Target, the global nitrogen regulator NrpRI of Methanosarcina mazei: MMDPQIERKLIEIMRVIHESDKPIGARAIADELNNRGYDIGERAVRYHLRILDERGFTRKHGYAGRTLTDLGENEMNDALIGDRFGFVISRIEEMAFRTTYNPETDKGDVVVNISYFDKDDFETVIELISYTAHAGYMISPRVRIFEEDSLEMSLPPGKIGIATVCSVTFDGLLLKAGIPVEPAYGGILQIENKKPARFLDLISYSGTSIDPIKIFMNRTPTSVLEVLEKGEGKILANMRQINSSAYEMTGKILKKAEKVGLAGCITLGEIDEYLLGAPVETGKFGAAVVGGINGICALEETGIEIETNPISTMLDYQTMKEI

Starting nanobody: EVQLLESGGGLVQPGGSLRLSCAASGFTFSDYRMHWVRQAPGKGPEWVSGITYSGGYTYYADSVKGRFTISRDNSKNTLYLQMNSLRAEDTAVYYCAKRYGWKGPFDHRGQGTLVTVSS

The predicted pose of the binder on its target:
């Protein structure tokens, strides 16, 4: 289980590295953090630097220390933007509140992720996202395509945008029924015999300004293609926790959503129990939901260049077509 | 037993139109993305068009884009190809096919339907 204080320290260490003109060592980082009012030793900094190395955000230069990779620089820029607009949890809560989709009428807005790709890849993108969604590893088979002449978003020449339904849509559906949902973890979920087995890796949403799903995507740790072909492998998934008093009503709402194609909740846990190895607080139960971008992960596994903005915006679900 | 039965071909003048049909049986039609593939005399197979499970998205080879329209009716287990502004180079036997996986080979098992475009 990832400690929220570990995530905060990772971000502060990256800031110190980002601000350095040259490779910087753990002792210098610890000294700088202590000058900023943190209480952290050199050994603790070395521990956190190993995590950053494993995530691909830093590069070691022997005893000279570390620099941020291009990936780390991009993620630090996103983290700085996140700090100005709040934590990822605040973004999730905002988008859940803005969800108006009603499964009984099939009307209203859902939360979407937006991805961009070269127009020359269009056939491959449609085939693979369609296949992934039909296999049940996306939130909904409905997507929306945006081309160069879209009035709704500006696209670079030669690019196409695709909106896929975000798992936060479930948080919004439950919230409209009076059920608050607590985002707990983004993770890597093992699939065995086409069924969820256990979370292999988890990043807490608590205290992070970097979306855990974006961290996982940058490491390319999934094998969605293997899951699709063999029923074995690793997908993106996240885990929510919900108060036990809402157990039966949550099940009813999720069942209604499934009938209209919103079938991404793959496991609903028992009260007071861990769910697929993920911790759940006393008095609560977990809900494991597939990542809405697993079709994008499958495309990246084929080597297609694709850029994704998770939890991007709201779209009217009726303007989205089944793929 | 999987069966795909193509129909609607024939002789047509350049600029004319035809509508092809493919009746499917022996499998759950709505579980497959469907395609049209054609084979001109003395040539290898050429992919023409594809359509997603529900018909929500369609896509075409450059040679037919703007002239051909693929559609499906899942309640009737039938795939269609509306061909307009036909040209001599469209002359071929047309097959409907289902696809295994996202990149697998096309499974076309019907006899096809011959389209001849000639003055």
């Amino acid at each position: 289980m990832m400690d929220p204080q570990i995530e905060r320290k990772l971000i502060e260490i990256m800031r110190v590295i980002h601000e350095s003109d040259k490779p910087i060592g753990a002792r210098a980082i610890a000294d700088e953090l202590n000058n900023r009012g943190y209480d952290i030793g050199e050994r603790a900094v070395r521990y956190h630097l190993r995590i950053l190395d494993e995530r691909g955000f830093t590069r070691k230069h022997g005893y000279a220390g570390r620099t941020l990779t291009d990936l780390g620089e991009n993620e630090m820029n996103d983290a700085l933007i996140g700090d100005r607009f709040g934590f990822v949890i605040s973004r999730i809560e905002e988008m859940a509140f803005r969800t108006t989709y009603n499964p009984e009428t099939d009307k209203g807005d859902v939360v979407v992720n937006i991805s961009y790709f070269d127009k020359d890849d269009f056939e491959t993108v449609i085939e693979l996202i369609s296949y992934t969604a039909h296999a049940g590893y996306m939130i909904s088979p409905r997507v929306r395509i945006f081309e160069e002449d879209s009035l709704e978003m500006s696209l670079p020449p030669g690019k196409i945008g695709i909106a896929t339904v975000c798992s936060v849509t479930f948080d919004g559906l439950l919230l409209k029924a009076g059920i608050p949902v607590e985002p707990a973890y983004g993770g890597i979920l093992q699939i065995e015999n086409k069924k969820p087995a256990r979370f292999l890796d988890l990043i807490s949403y608590s205290g992070t300004s970097i979306d855990p799903i974006k961290i996982f995507m940058n490491r390319t740790p999934t094998s969605v293609l293997e899951v699709l072909e063999k029923g074995e492998g690793k997908i993106l998934a996240n885990m929510r926790q919900i108060n036990s008093s809402a157990y039966e009503m949550t099940g009813k709402i999720l069942k209604k959503a499934e009938k209209v194609g919103l079938a991404g909740c793959i496991t609903l846990g028992e009260i007071d129990e861990y769910l697929l190895g993920a911790p759940v607080e006393t008095g609560k139960f977990g809900a494991a939901v597939v990542g809405g971008i697993n079709g994008i992960c499958a495309l990246e596994e084929t080597g297609i260049e694709i850029e994704t903005n998770p939890i991007s915006t709201m779209l009217d679900y009726q303007t989205m077509k089944e793929i | 037993e999987v069966q795909l039965l193509e129909s609607g071909g024939g002789l047509v003048q350049p600029g004319g139109s035809l509508r092809l049909s493919c009746a499917a049986s022996g499998f759950t039609f709505s579980d497959y993305r469907m395609h049209w593939v054609r084979q001109a005399p003395g040539k290898g197979p050429e992919w023409v068009s594809g359509i997603t499970y529900s018909g929500g998205y369609t896509y075409y080879a450059d040679s037919v884009k703007g002239r051909f329209t693929i559609s499906r009716d899942n309640s009737k287990n039938t795939l269609y190809l509306q061909m307009n502004s036909l040209r001599a180079e469209d002359t071929a036997v047309y097959y409907c096919a289902k696809r295994y996986g996202w990149k697998g080979p096309f499974d076309h098992r019907g006899q096809g339907t011959l389209v001849t475009v000639s003055s």

The site on the target combines helical residues (F122, E123, T124, I126, E127, L128, S130, Y131, H134, L225, E229, T302), the stretch V143 to I145, and the C-terminal tail, K321 to I323. Numbering runs sequentially along each chain and follows no antibody scheme.

All complexes here are computed models, so every binding outcome is a prediction rather than a measurement. Each variant carries substitutions in the nanobody and is compared with the reference, the best design so far.

## Variant 1

Q: What does G56D/G101D, in CDR2 and CDR3, do to binding?

A: Predicted affinity is far lower, and the starting design remains the reference. G56 only grazes target K321 and E322, as G101 does target Y131. With aspartates there, the nanobody cannot be placed reliably. Added bulk, negative charge or lost backbone freedom could each be responsible.

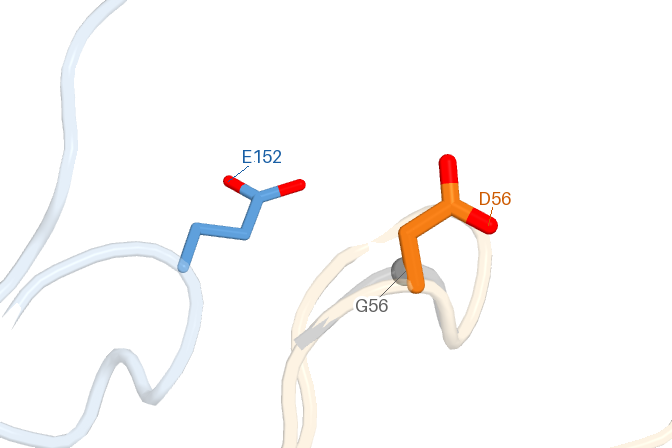
G56D with target E152, the old binder overlaid on the new pose (old side chain gray, new orange, target residues blue). The close-ups each come from a single predicted structure, whose polar contacts are dashed; the discussion ignores those that don't recur across predictions.

## Variant 2

Q: How does T52R/Y53Q/Y57D, all in CDR2, fare?

A: It is predicted to impair binding severely and is dropped. In the reference, T52 rests against target I323, and Y53 against target S130 and H134. Y57 hydrogen-bonds to the backbone of target V143 and nestles among V143, I145 and the tail. The variant has no dependable pose, plausibly because two aromatic surfaces are gone.

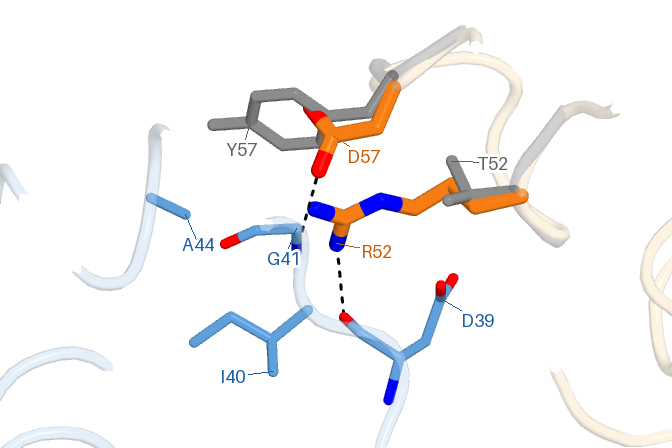
Y57D and T52R with target D39, I40, G41 and A44, the old binder overlaid on the new pose.

## Variant 3

Q: What follows from D31S/G50A/K98A, one substitution in each CDR?

A: This variant is expected to be a much stronger binder and becomes the reference. Position 31 loses a faint touch on target H134, A50 just reaches target E127, and position 98 makes no lasting contact either way.

The gains lie elsewhere in CDR3: R99 forms a salt bridge with target E127, W102 leans on that same glutamate, and Y100 settles against target Y131. The loop may be better seated, but no single substitution can be credited.

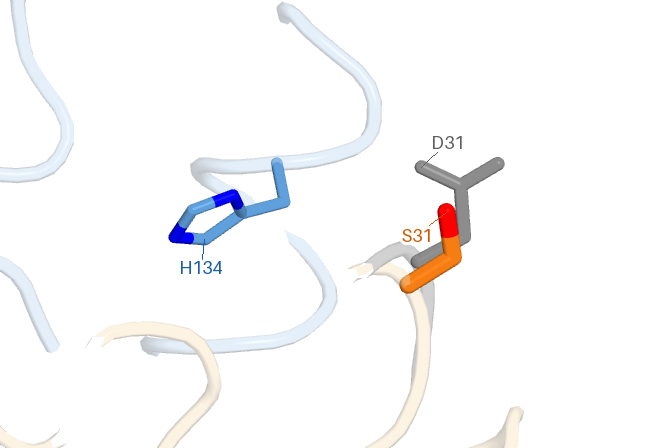
D31S with target H134.

## Variant 4

Q: How does S30R/A50G/K103S, again spanning the CDRs, compare?

A: Predicted affinity is essentially unchanged, so the reference stays. Positions 30 and 103 do not engage the target before or after, and G50 gives up alanine's slight contact with target E127. Binder H35 gains a hydrogen bond to E127, while binder Y100 and W102 lose their packing against Y131 and E127, respectively. These shifts may offset each other.

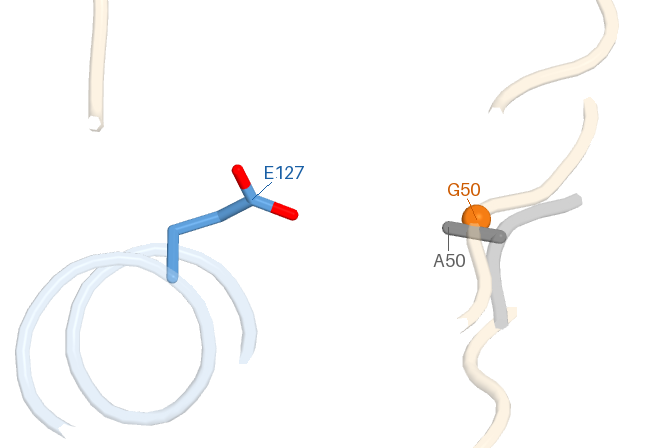
A50G with target E127.

## Variant 5

Q: What happens with Y57W/G101F, in CDR2 and CDR3?

A: The pair is computed to be highly unfavorable and is discarded. Tryptophan is larger than tyrosine and lacks its hydroxyl, so it may fit poorly between target V143, I145 and the tail. Phenylalanine adds a ring where G101 already skims target E127 and Y131. Crowding is plausible at either spot, but the modeled placement is too uncertain to tell.

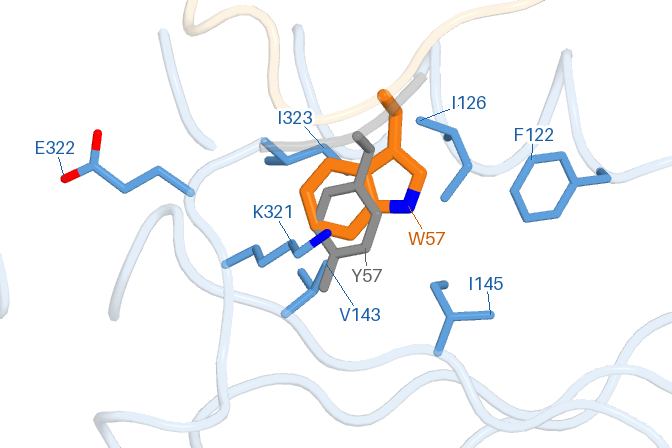
Y57W with target F122, I126, V143, I145 and K321 to I323.

## Variant 6

Q: What is the effect of R33N/Y53N, in CDR1 and CDR2?

A: A far weaker binder is expected, and the reference holds. R33 forms a salt bridge with target E127, and Y53 lies against target S130 and H134. Short, neutral asparagine supplies neither the charge nor the ring, which may explain why no credible pose emerges.

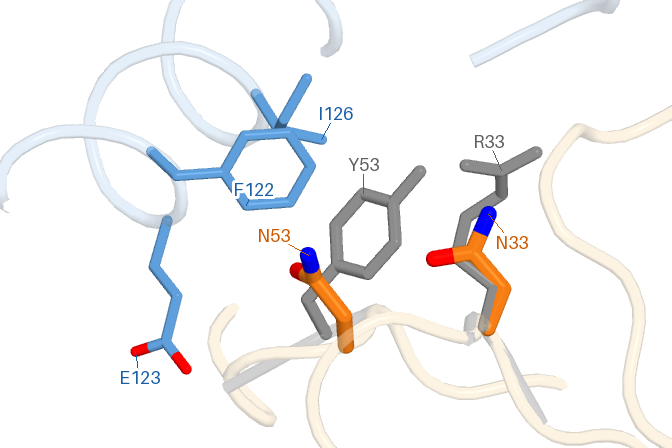
Y53N and R33N with target F122, E123 and I126, the old binder overlaid on the new pose.

## Variant 7

Q: Where does A50G/K103R, in CDR2 and CDR3, leave binding?

A: Predicted affinity is higher, and both substitutions are carried forward. G50 loses a marginal contact with target E127, and neither lysine nor arginine at 103 holds on to the target. The contacts do not explain the gain.

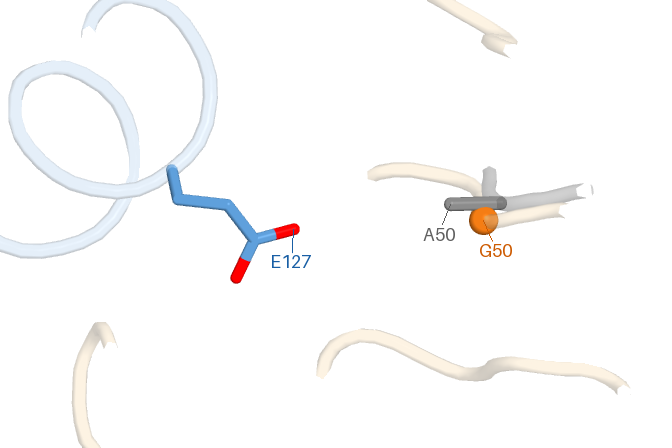
A50G with target E127.

## Variant 8

Q: What comes of T28D/T58R/R103K, one substitution per CDR?

A: It is predicted to impair binding slightly and is not kept. None of these positions has a persistent target contact in either design. Binder H35 gains a hydrogen bond to target E127, so the contacts leave the small decline unexplained.

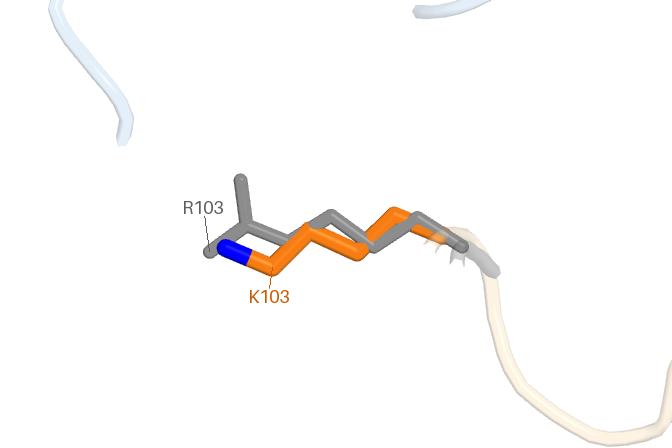
R103K, with no target residue near enough to draw.

## Variant 9

Q: How does T58K/Y100T/R103Y, in CDR2 and CDR3, perform?

A: Predicted affinity is much lower, leaving the reference in place. Y100 packs against target Y131, whereas the smaller threonine hardly reaches it. Positions 58 and 103 still have no steady partner. Lost aromatic bulk at 100 is a reasonable suspect, though the variant does not isolate it.

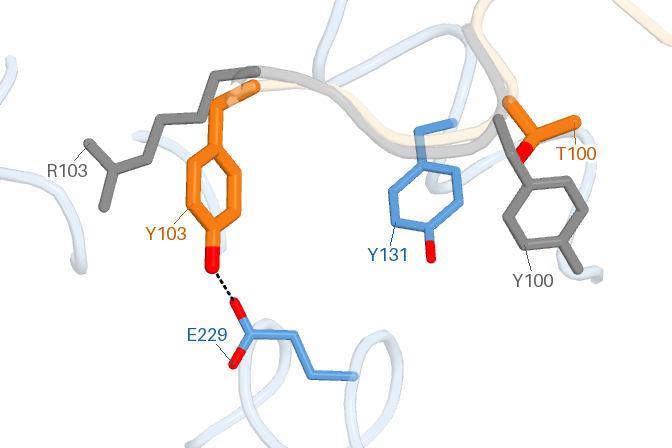
Y100T and R103Y with target Y131 and E229.

## Variant 10

Q: What does S54Q/Y59W/Y100F/R103K, in CDR2 and CDR3, bring?

A: The set is computed to be slightly favorable and becomes the reference. W59 loses tyrosine's hydrogen bond to target E127 but keeps its packing on E123, I126 and E127 and extends it to F122. Binder H35 now hydrogen-bonds to E127.

Q54 trades serine's hydrogen bond to the backbone of target E322 for packing against that residue. F100 only brushes target Y131, and position 103 remains unengaged. The broader ring at 59 may outweigh the losses, but the individual effects cannot be separated.

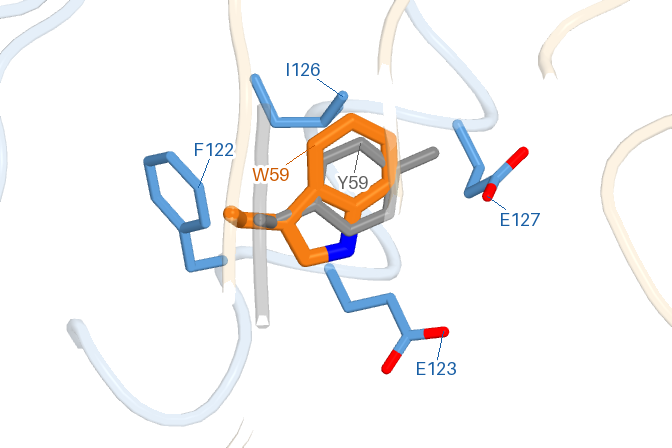
Y59W with target F122, E123, I126 and E127.

## Variant 11

Q: What does R33F, in CDR1, do on its own?

A: It is predicted to impair binding greatly, so R33 stays. Phenylalanine lies against target E127 and S130 as arginine does, but cannot form the salt bridge, and binder H35 also loses its hydrogen bond to E127.

In CDR2, Y53 gains contact with target Y131, Q54 gains packing and a backbone hydrogen bond with target I323, and Y57 parts from target E322. The new contacts do not compensate, suggesting that position 33 needs charge pairing as well as bulk.

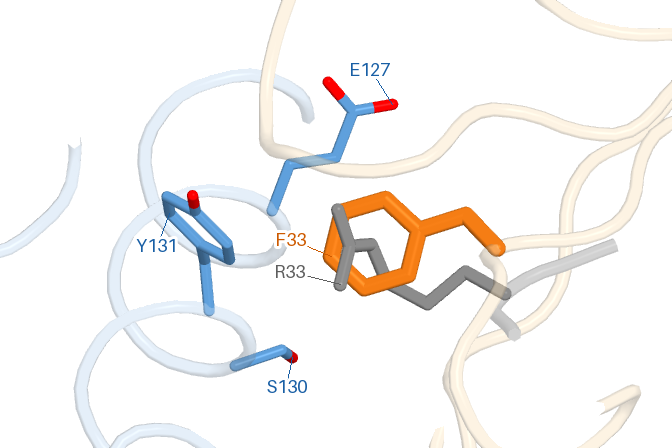
R33F with target E127, S130 and Y131.

## Variant 12

Q: How does S31H/Q54T, in CDR1 and CDR2, turn out?

A: The variant is expected to be a weaker binder and is set aside. H31 loses serine's light contact with target H134. The short, branched T54 only grazes target E322, where glutamine packs against it. Reduced contact at either position could account for the decline.

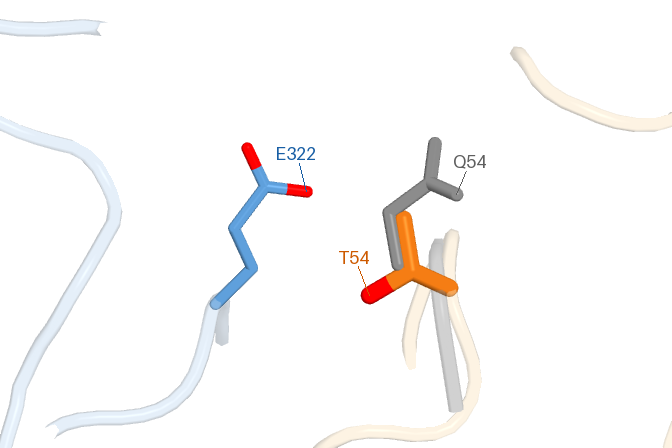
Q54T with target E322.

## Variant 13

Q: What is the result of Y57A alone, in CDR2?

A: Predicted affinity is far lower, and Y57 is retained. Alanine loses the hydrogen bond to the backbone of target V143 and the close fit against V143, I145 and the tail, making only glancing contact with I126, I145 and I323. Binder H35 also loses its bond to target E127.

Binder T52 picks up target S130, and binder Y53 picks up Y131 and I323, without making up the difference. Y57 therefore appears to anchor this side of the interface.

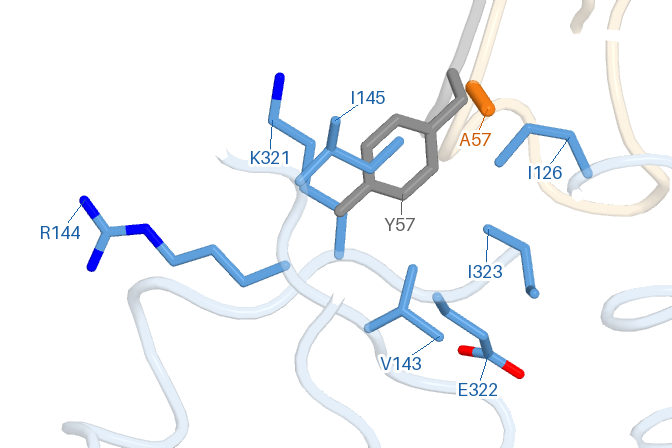
Y57A with target I126, V143 to I145 and K321 to I323.

## Variant 14

Q: How does binding respond to Q54N/G55S, in CDR2?

A: The pair is computed to be unfavorable and is not adopted. N54 replaces packing on target E322 with a hydrogen bond, while position 55 has no stable contact as either residue. Binder R33 gains a hydrogen bond to target S130, and binder R99 a salt bridge to target E123.

Added polar contacts thus do not guarantee higher predicted affinity. The loop may prefer glycine's flexibility at 55, but the contacts do not settle the cause.

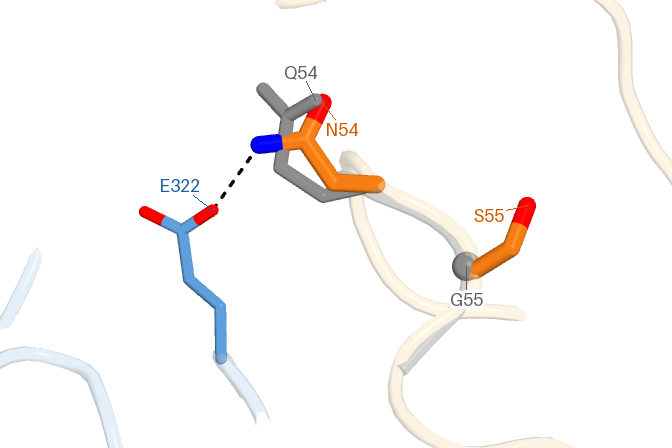
Q54N and G55S with target E322.

## The resulting design

The best design overall is variant 10: EVQLLESGGGLVQPGGSLRLSCAASGFTFSSYRMHWVRQAPGKGPEWVSGITYQGGYTWYADSVKGRFTISRDNSKNTLYLQMNSLRAEDTAVYYCAARFGWKGPFDHRGQGTLVTVSS

It carries D31S/S54Q/Y59W/K98A/Y100F, with positions 50 and 103 back at their original residues. Its interface is modeled with confidence, and its predicted affinity is far higher than that of the starting nanobody.

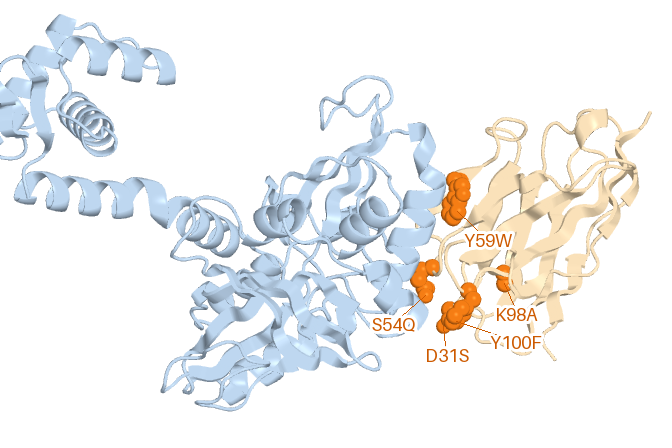
The final complex, with the target pale blue, the binder pale orange and side chains that differ from the start as orange spheres.

## What the target wants

The predictions most clearly favor two binder residues, each tested alone: a positively charged R33 paired with target E127, and Y57, which fits between target I145 and the tail while bonding to the backbone of V143. In the best design, binder H35 and R99 give E127 further polar partners.

Evidence from combined substitutions is less direct. It favors aromatic binder residues along the target helix: Y53 against S130 and H134, W59 reaching F122, and tyrosine or phenylalanine at 100 near Y131. Binder W102, never varied, lies against target E127, L128, Y131, L225 and T302. Binder S31, Q54 and A98 arrive in favorable sets, without individual proof.

The predictions argue against removing the charge at binder position 33 or the ring at 57. More tentatively, they disfavor small polar residues in place of the other tested rings, and larger side chains in place of glycines 55, 56 and 101.